Interviewer: The target is a RelA/SpoT domain-containing protein from Brevibacterium.

Target sequence: MNTGTSPPPSRSALRKAGSIMRKYMRGEATLAEFQGAIRTMQAHRSRFNRPMVDLNTELRSLASQLSIEASVTQRLKREATIVEKLCIREPGLDFSRMQDIGGLRVVVDSLAELIRFDTALCDRWSDRIVDRRDYVSHPRESGYRAIHVVVSESGLHLEVQLRSRCTSSGGCDRDLR

Starting minibinder: MSKFSRKQLPRIRRFAEILVIVLKNNEDDGGDIEFVEELLKRFVKRNGGDDDAFEAVREEFLAALRNDDDDDDD

A model of the two together, with the target as the first chain:
């Protein structure tokens, strides 16, 4: 009864859960079906907890090895936001392909430390990095400056955002621009 | 404005109901209500609603969230 763990939802189960949520919004599914879809979403979302903790630990360890003072935080997309995205913002999205459920952020003090951290991360984890985008060298129009690294962990893709701290009036931002 | 109140309101109320269900199935409530209210506000505004429309829907949302469950007459 209290097994605590169930097998993770299959891709088919995730796709069906997203479809059920949309049907419920249209009045075409029962409350029981919708609640089942919510439980499937919760089970999938919980899969990201362990990889986020593991990556958090590894990122903190890397910062320590480099003698860099880093703030490492993790973030799980809220359940209401997942449902909103599936039902409203992206009604054609296959839930099994939603890529922004789990993420981490590393903040260091300076651009030099950011570059050192990024270099070490890429060298150490070269076979785990599935995508990388450098918004420090190629800033976005909004002025956003960061390096985004997508890491494969336990069969899931998580986004790690590397940033420098803006603790003084534009110190970090001044270095970047 | 009139287009909003007559044609968009059922969709907005359905989404608010969905958000109530999500919150009730998640017993961890630390500040989630305020976040969800903002989500609802954005949806109302996106569909052409003004502050008065949002406040009316918000009152219904909060009432449903706190509903007294008096044998649930539904």
């Amino acid at each position: 009864m209290n097994t605590g763990t169930s097998p993770p939802p299959s891709r088919s189960a995730l796709r069906k859960a997203g479809s059920i949520m949309r049907k419920y919004m249209r009045g075409e599914a029962t409350l029981a079906e919708f609640q089942g879809a919510i439980r499937t979403m919760q089970a999938h979302r919980s899969r990201f907890n362990r990889p986020m903790v593991d990556l958090n630990t590894e990122l903190r360890s890397l910062a320590s090895q480099l003698s860099i003072e880093a703030s490492v935080t993790q973030r799980l997309k809220r359940e209401a936001t997942i449902v909103e995205k599936l039902c409203i913002r992206e009604p054609g999205l296959d839930f099994s392909r939603m890529q922004d459920i789990g993420g981490l952020r590393v903040v260091v003090d300076s651009l030099a430390e950011l570059i050192r951290f990024d270099t070490a991360l890429c060298d150490r984890w070269s076979d785990r990095i599935v995508d990388r985008r450098d918004y420090v060298s190629h800033p976005r129009e909004s002025g956003y400056r960061a390096i985004h690294v997508v890491v494969s962990e336990s069969g899931l893709h998580l986004e790690v955002q590397l940033r420098s701290r803006c603790t003084s009036s534009g110190g970090c931002d001044r270095d970047l621009r | 404005m009139s287009k909003f109140s007559r044609k968009q309101l059922p969709r907005i109320r359905r989404f608010a109901e969905i958000l109530v269900i999500v919150l009730k199935n998640n017993e961890d409530d630390g500040g989630d209500i305020e976040f969800v209210e903002e989500l609802l506000k954005r949806f109302v505004k996106r569909n052409g609603g003004d502050d008065d429309a949002f406040e009316a829907v918000r009152e219904e949302f909060l009432a449903a969230l706190r509903n007294d469950d008096d044998d649930d007459d539904d």

Designer: Every structure and binding outcome here is a computational prediction, not a measurement.

Interviewer: What is the expected outcome of R14T with I18M, in the binder's first helix?

Designer: Probably unchanged binding, so the starting design remains the current lead. Thr14 keeps Arg14's contact with target Met25 but loses Tyr24, including a backbone hydrogen bond. Met18, like isoleucine, rests against the target's Tyr24, Met25 and Phe34, while binder Leu19 and Val22 gain packing that may offset the loss.

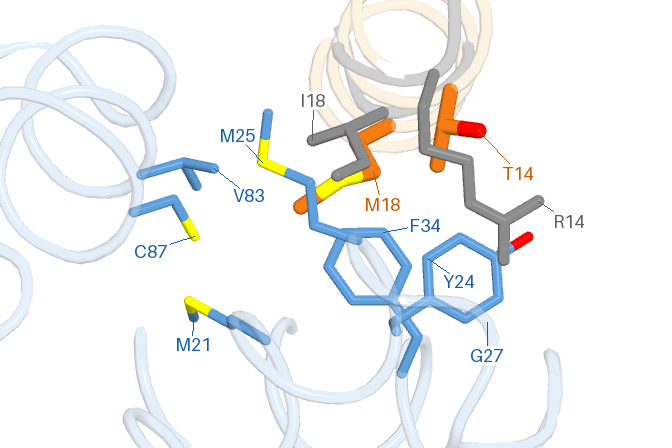
R14T and I18M near target Tyr24, Met25 and Phe34, with old side chains gray, new ones orange and target residues blue. Dashes in these pictures mark polar contacts in a single prediction; the text follows the consensus of the predictions, so the two can differ.

Interviewer: Is the R14E, E17L mutant a poorer binder than the current lead?

Designer: Yes, it is predicted to be far poorer. Both original residues hydrogen-bond to target Tyr24, and the mutant has no reliable placement to inspect. Neither glutamate at 14 nor leucine at 17 can ordinarily donate a side-chain hydrogen bond, but I can't separate their effects.

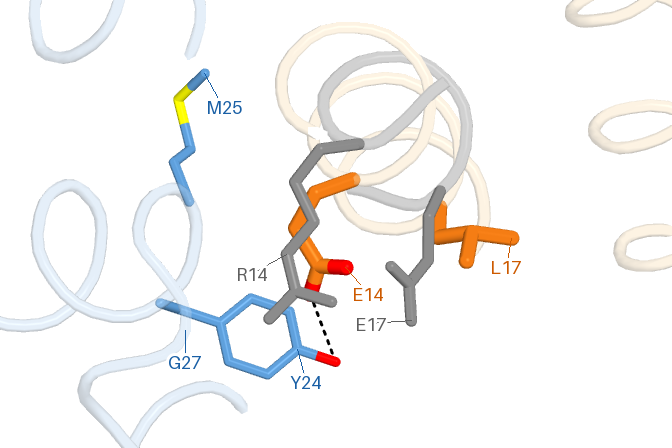
R14E and E17L with target Tyr24, Met25 and Gly27.

Interviewer: Is binding diminished by F15Y with L19I?

Designer: Yes, sharply, in the prediction. Phe15 lies against the target's Met25, Glu84 and Ile88, and Tyr15 loses Glu84. Position 19 only grazes target Ala80 either way. The added hydroxyl may suit this largely greasy patch badly, though the contacts hardly explain so large a drop.

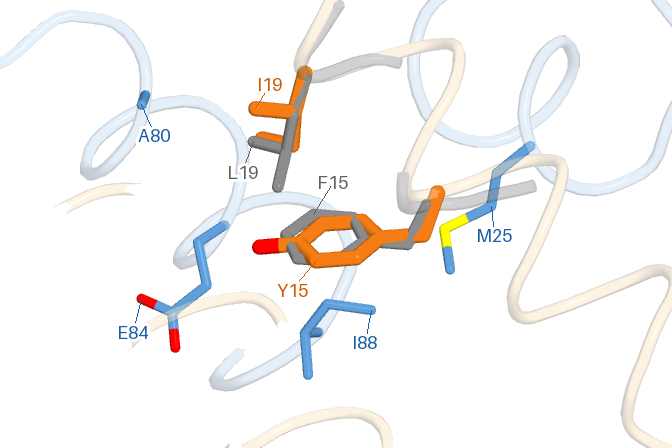
F15Y and L19I with target Met25, Ala80, Glu84 and Ile88.

Interviewer: What do you expect from D32K with F35L, in the second helix?

Designer: Probably diminished binding. Asp32 forms a salt bridge with target Arg78, which Lys32 scarcely reaches. Leu35 still meets that arginine, as Phe35 does, and binder Glu17 loses its packing against target Tyr24. Trading an attraction for like charges is a plausible cause, though the smaller leucine may contribute.

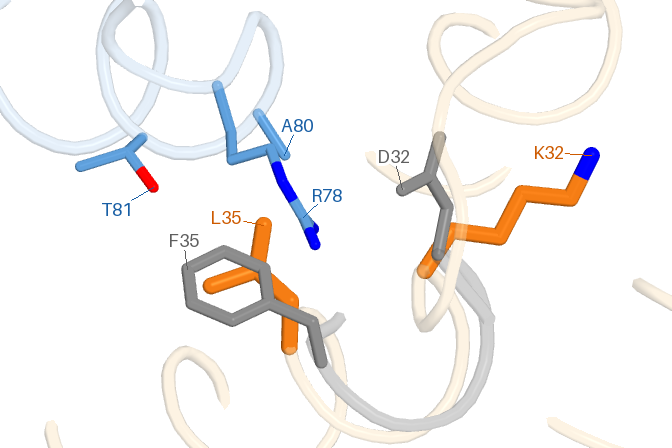
D32K and F35L with target Arg78, Ala80 and Thr81.

Interviewer: Does V22K with N25S make a poorer binder?

Designer: Yes, a much poorer one is predicted. Val22 sits against the target's Glu79 and Ala80, and Asn25 hydrogen-bonds through its backbone to target Gln42. The mutant's position is too uncertain to read new contacts. A long, charged lysine may fit badly where a compact valine sits.

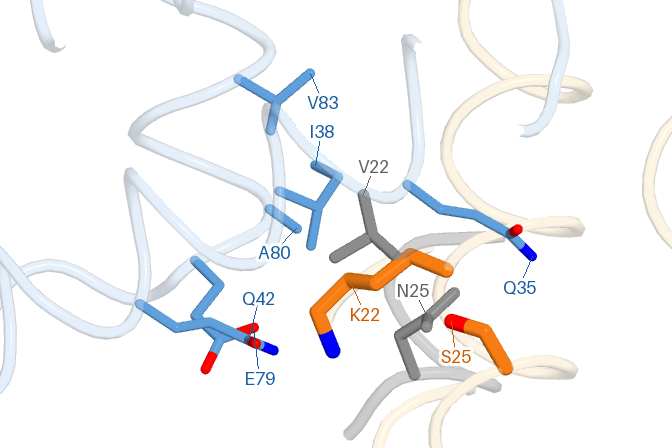
V22K and N25S with target Ile38, Gln42, Glu79 and Ala80.

Interviewer: Is binding diminished by F15W with L39N?

Designer: No, predicted binding holds level, and the lead stays. Trp15 keeps phenylalanine's partners and adds target Val83, so there seems to be room for a bigger ring. Asn39 trades leucine's packing against target Ala80 and Glu84 for a hydrogen bond to Glu84.

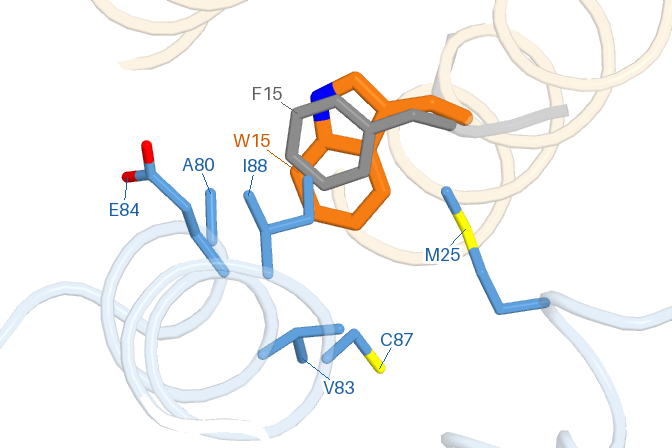
F15W with target Met25, Val83, Glu84 and Ile88.

Interviewer: What is the expected outcome of I18L with L19E?

Designer: Probably no change. Leu18 covers the same target residues as isoleucine, and Glu19 leans more fully on target Ala80. Binder Val22 picks up target Ile38, while binder Glu17 lets go of Tyr24, hydrogen bond included. That bond therefore looks dispensable.

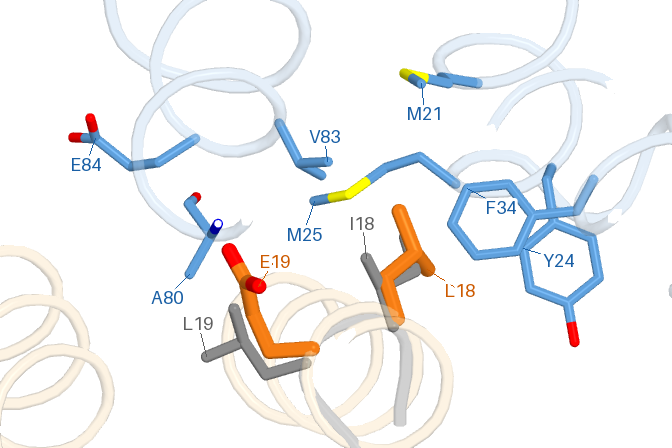
I18L and L19E with target Tyr24, Met25, Phe34 and Ala80.

Interviewer: Is the I18M, F43Y mutant poorer than the current lead?

Designer: No, it is predicted to bind better and becomes the lead. Met18 keeps the target's Tyr24, Met25 and Phe34. Tyr43, in the second helix, keeps phenylalanine's contact with target Ile88 but loses Met25. Binder Leu19 and Val22 gain target Ala80 and Ile38 respectively, while Glu17's packing loosens. Flexible methionine may let the helix settle, but those gains also appear alongside R14T without improvement, so neither replacement gets sole credit.

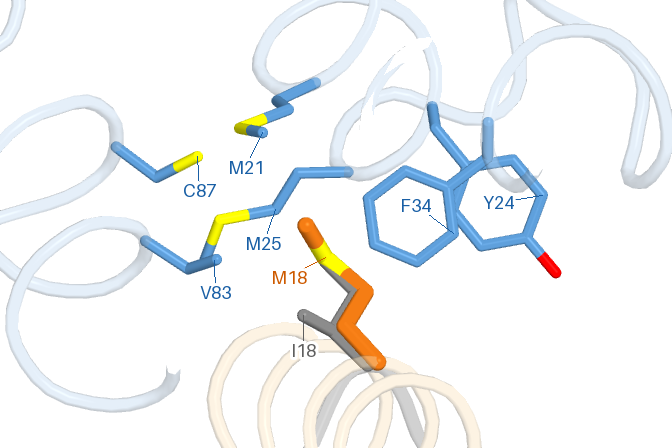
I18M with target Met21, Tyr24, Met25 and Phe34.

Interviewer: Is binding diminished by the loop replacements N26S and D72E?

Designer: No, it is predicted to be undiminished, and the lead stays. Asparagine and serine at 26 both just brush the target's Gln42 and Glu79, and neither acid at 72 has a lasting contact. Mild changes at the fringe seem to matter little.

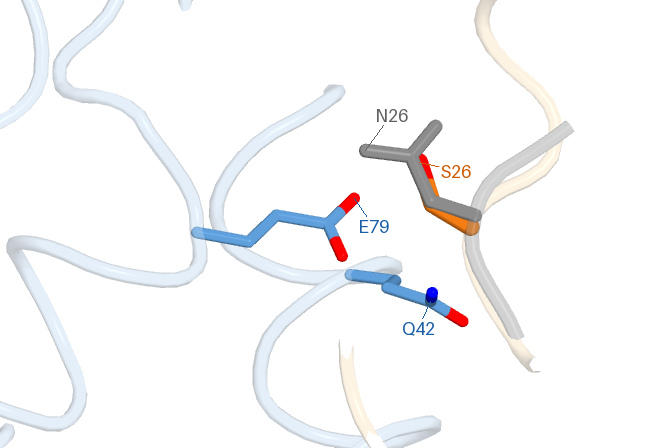
N26S with target Gln42 and Glu79.

Interviewer: What should we expect from E17R with V22S?

Designer: Probably greatly diminished binding. Position 17 only skims target Tyr24 before and after. Ser22 swaps valine's packing against target Ile38 and Glu79 for a hydrogen bond to Glu79. Binder Arg14 loses its packing with target Tyr24, and fresh contacts from binder Arg14, Met18 and Asn26 don't compensate. Together with the lysine mutant, this suggests that 22 needs a nonpolar side chain, though neither replacement comes alone.

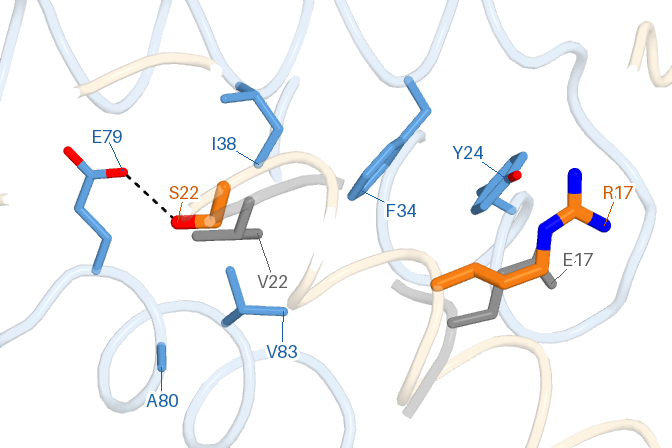
E17R and V22S with target Tyr24, Ile38 and Glu79.

Interviewer: Is the mutant with N25A and R46L a poorer binder?

Designer: No, it is modelled as equivalent. Ala25 preserves the hydrogen bond to target Gln42, which needs only backbone atoms. Leu46 gives up arginine's faint contact with the target's Glu84 and Arg89, and binder Asn26 settles against target Glu79.

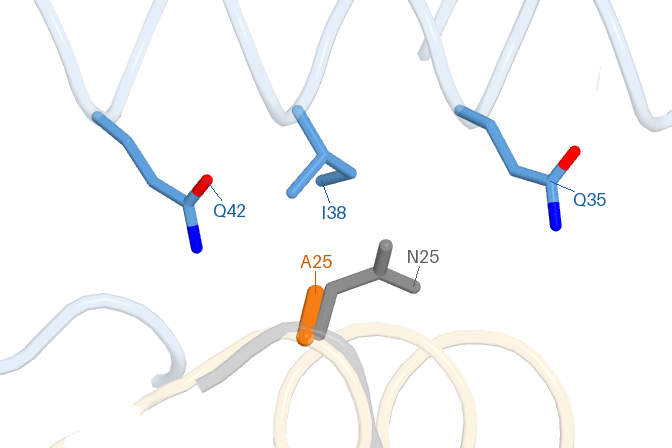
N25A with target Gln35, Ile38 and Gln42.

Interviewer: Is binding diminished by F15W with E17S?

Designer: No, the prediction is about the same. Trp15 meets the target's Met25, Val83, Glu84 and Ile88, as Phe15 does in this lead, and Ser17 is as marginal as glutamate. Binder Arg42 gains a salt bridge to target Glu84, and Tyr43 reaches target Met25. Binder Leu19 loses target Ala80, while Val22 shifts onto it from Ile38. The exchanges apparently balance.

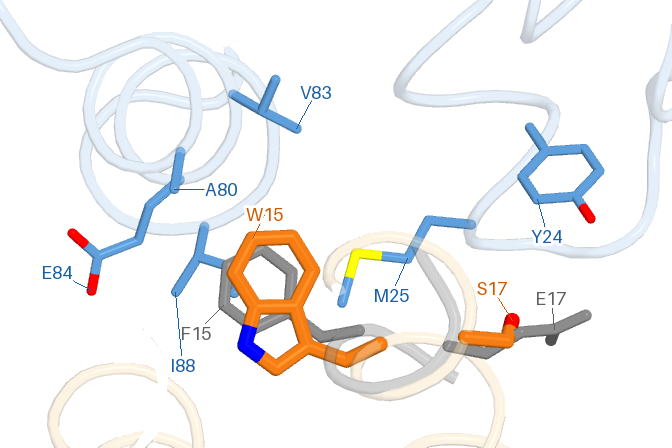
F15W and E17S with target Tyr24, Met25, Val83, Glu84 and Ile88.

Interviewer: What is the expected outcome of R11K with N25G?

Designer: Probably unchanged binding again. Lys11, in the first helix, lies against target Met25 like the similarly long, positive arginine. Gly25 loses the backbone hydrogen bond to target Gln42, perhaps through added flexibility, at no evident cost.

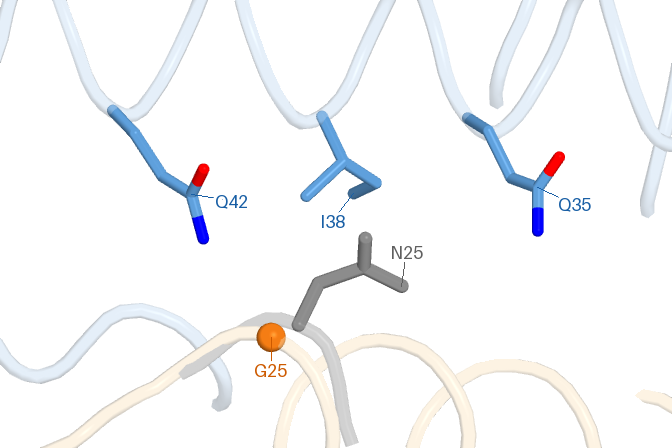
N25G with target Gln35, Ile38 and Gln42.

Interviewer: Is the F15P, Y43Q mutant poorer than the current lead?

Designer: Yes, far poorer in the prediction. Pro15 loses the target's Val83 and Glu84 and hardly reaches Met25 or Ile88, while Gln43 retains only a trace of tyrosine's contact with Ile88. Binder Arg11 leaves target Met25, and new contacts from binder Met18, Val22 and Asn26 don't rescue it. Removing both rings probably uncovers this hydrophobic patch, and proline may also distort the helix.

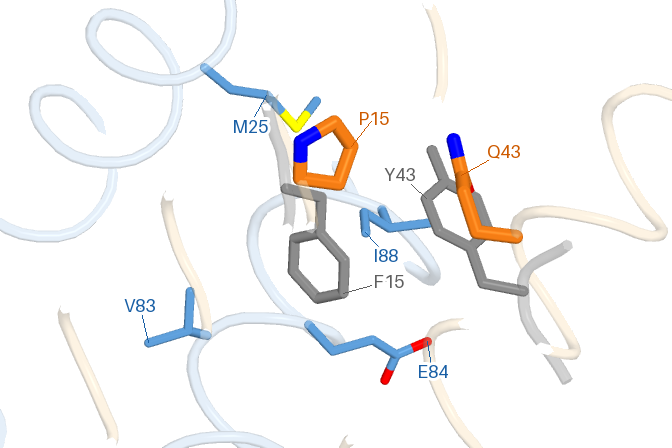
F15P and Y43Q with target Met25, Val83, Glu84 and Ile88.

Interviewer: Is binding diminished by N26S with Y43R?

Designer: No, it is predicted to be enhanced, and this mutant takes the lead. Ser26 remains peripheral, like asparagine. Arg43 keeps tyrosine's contact with target Ile88 and adds packing and a salt bridge with Glu84, although binder Phe15 loses target Met25. Since N26S makes no apparent difference alongside D72E, arginine is the likelier cause: its long stem can cover Ile88 while its charged tip pairs with the acid.

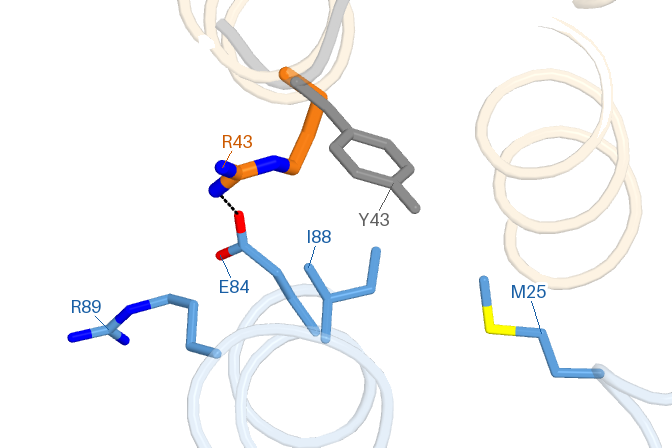
Y43R with target Met25, Glu84, Ile88 and Arg89.

Interviewer: Which design is best overall?

Designer: That one, carrying I18M, N26S and F43R relative to the start. It is predicted to bind better than the starting design, with a confidently modelled interface.

Final sequence: MSKFSRKQLPRIRRFAEMLVIVLKNSEDDGGDIEFVEELLKRRVKRNGGDDDAFEAVREEFLAALRNDDDDDDD

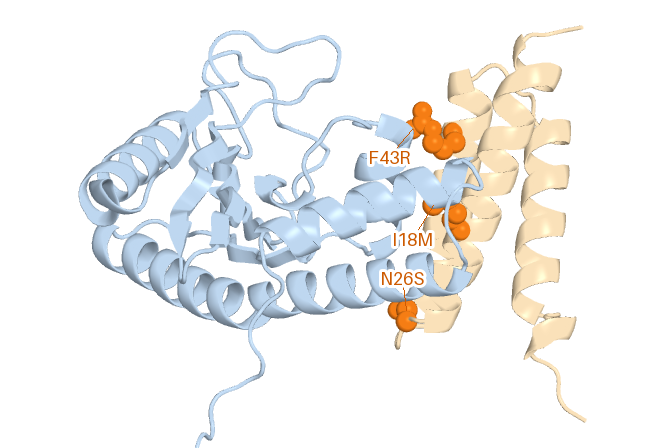
The final complex, with the target pale blue, the binder pale orange and side chains that differ from the start as orange spheres.

Interviewer: What does this target want from a binder?

Designer: The predictions favor a hydrophobic face on the first helix. Binder Met18 and Ile21 cover the target's Tyr24 and Phe34, with isoleucine or leucine also workable at 18. Position 15 suits phenylalanine or tryptophan against target Val83, Glu84 and Ile88, and 22 suits valine beside target Ile38 and Glu79.

Around that core, they favor complementary charges: Asp32 facing target Arg78, with Phe35 alongside, and Arg43 reaching target Glu84 across Ile88. Arg14 hydrogen-bonds to target Tyr24, though threonine is tolerated alongside Met18. Binder positions 25, 26, 46 and 72 look more forgiving.

They disfavor mutants with glutamate at 14, tyrosine or proline at 15, lysine or serine at 22, lysine at 32 or glutamine at 43. Each comes paired with another replacement, so these are suspects rather than proven causes.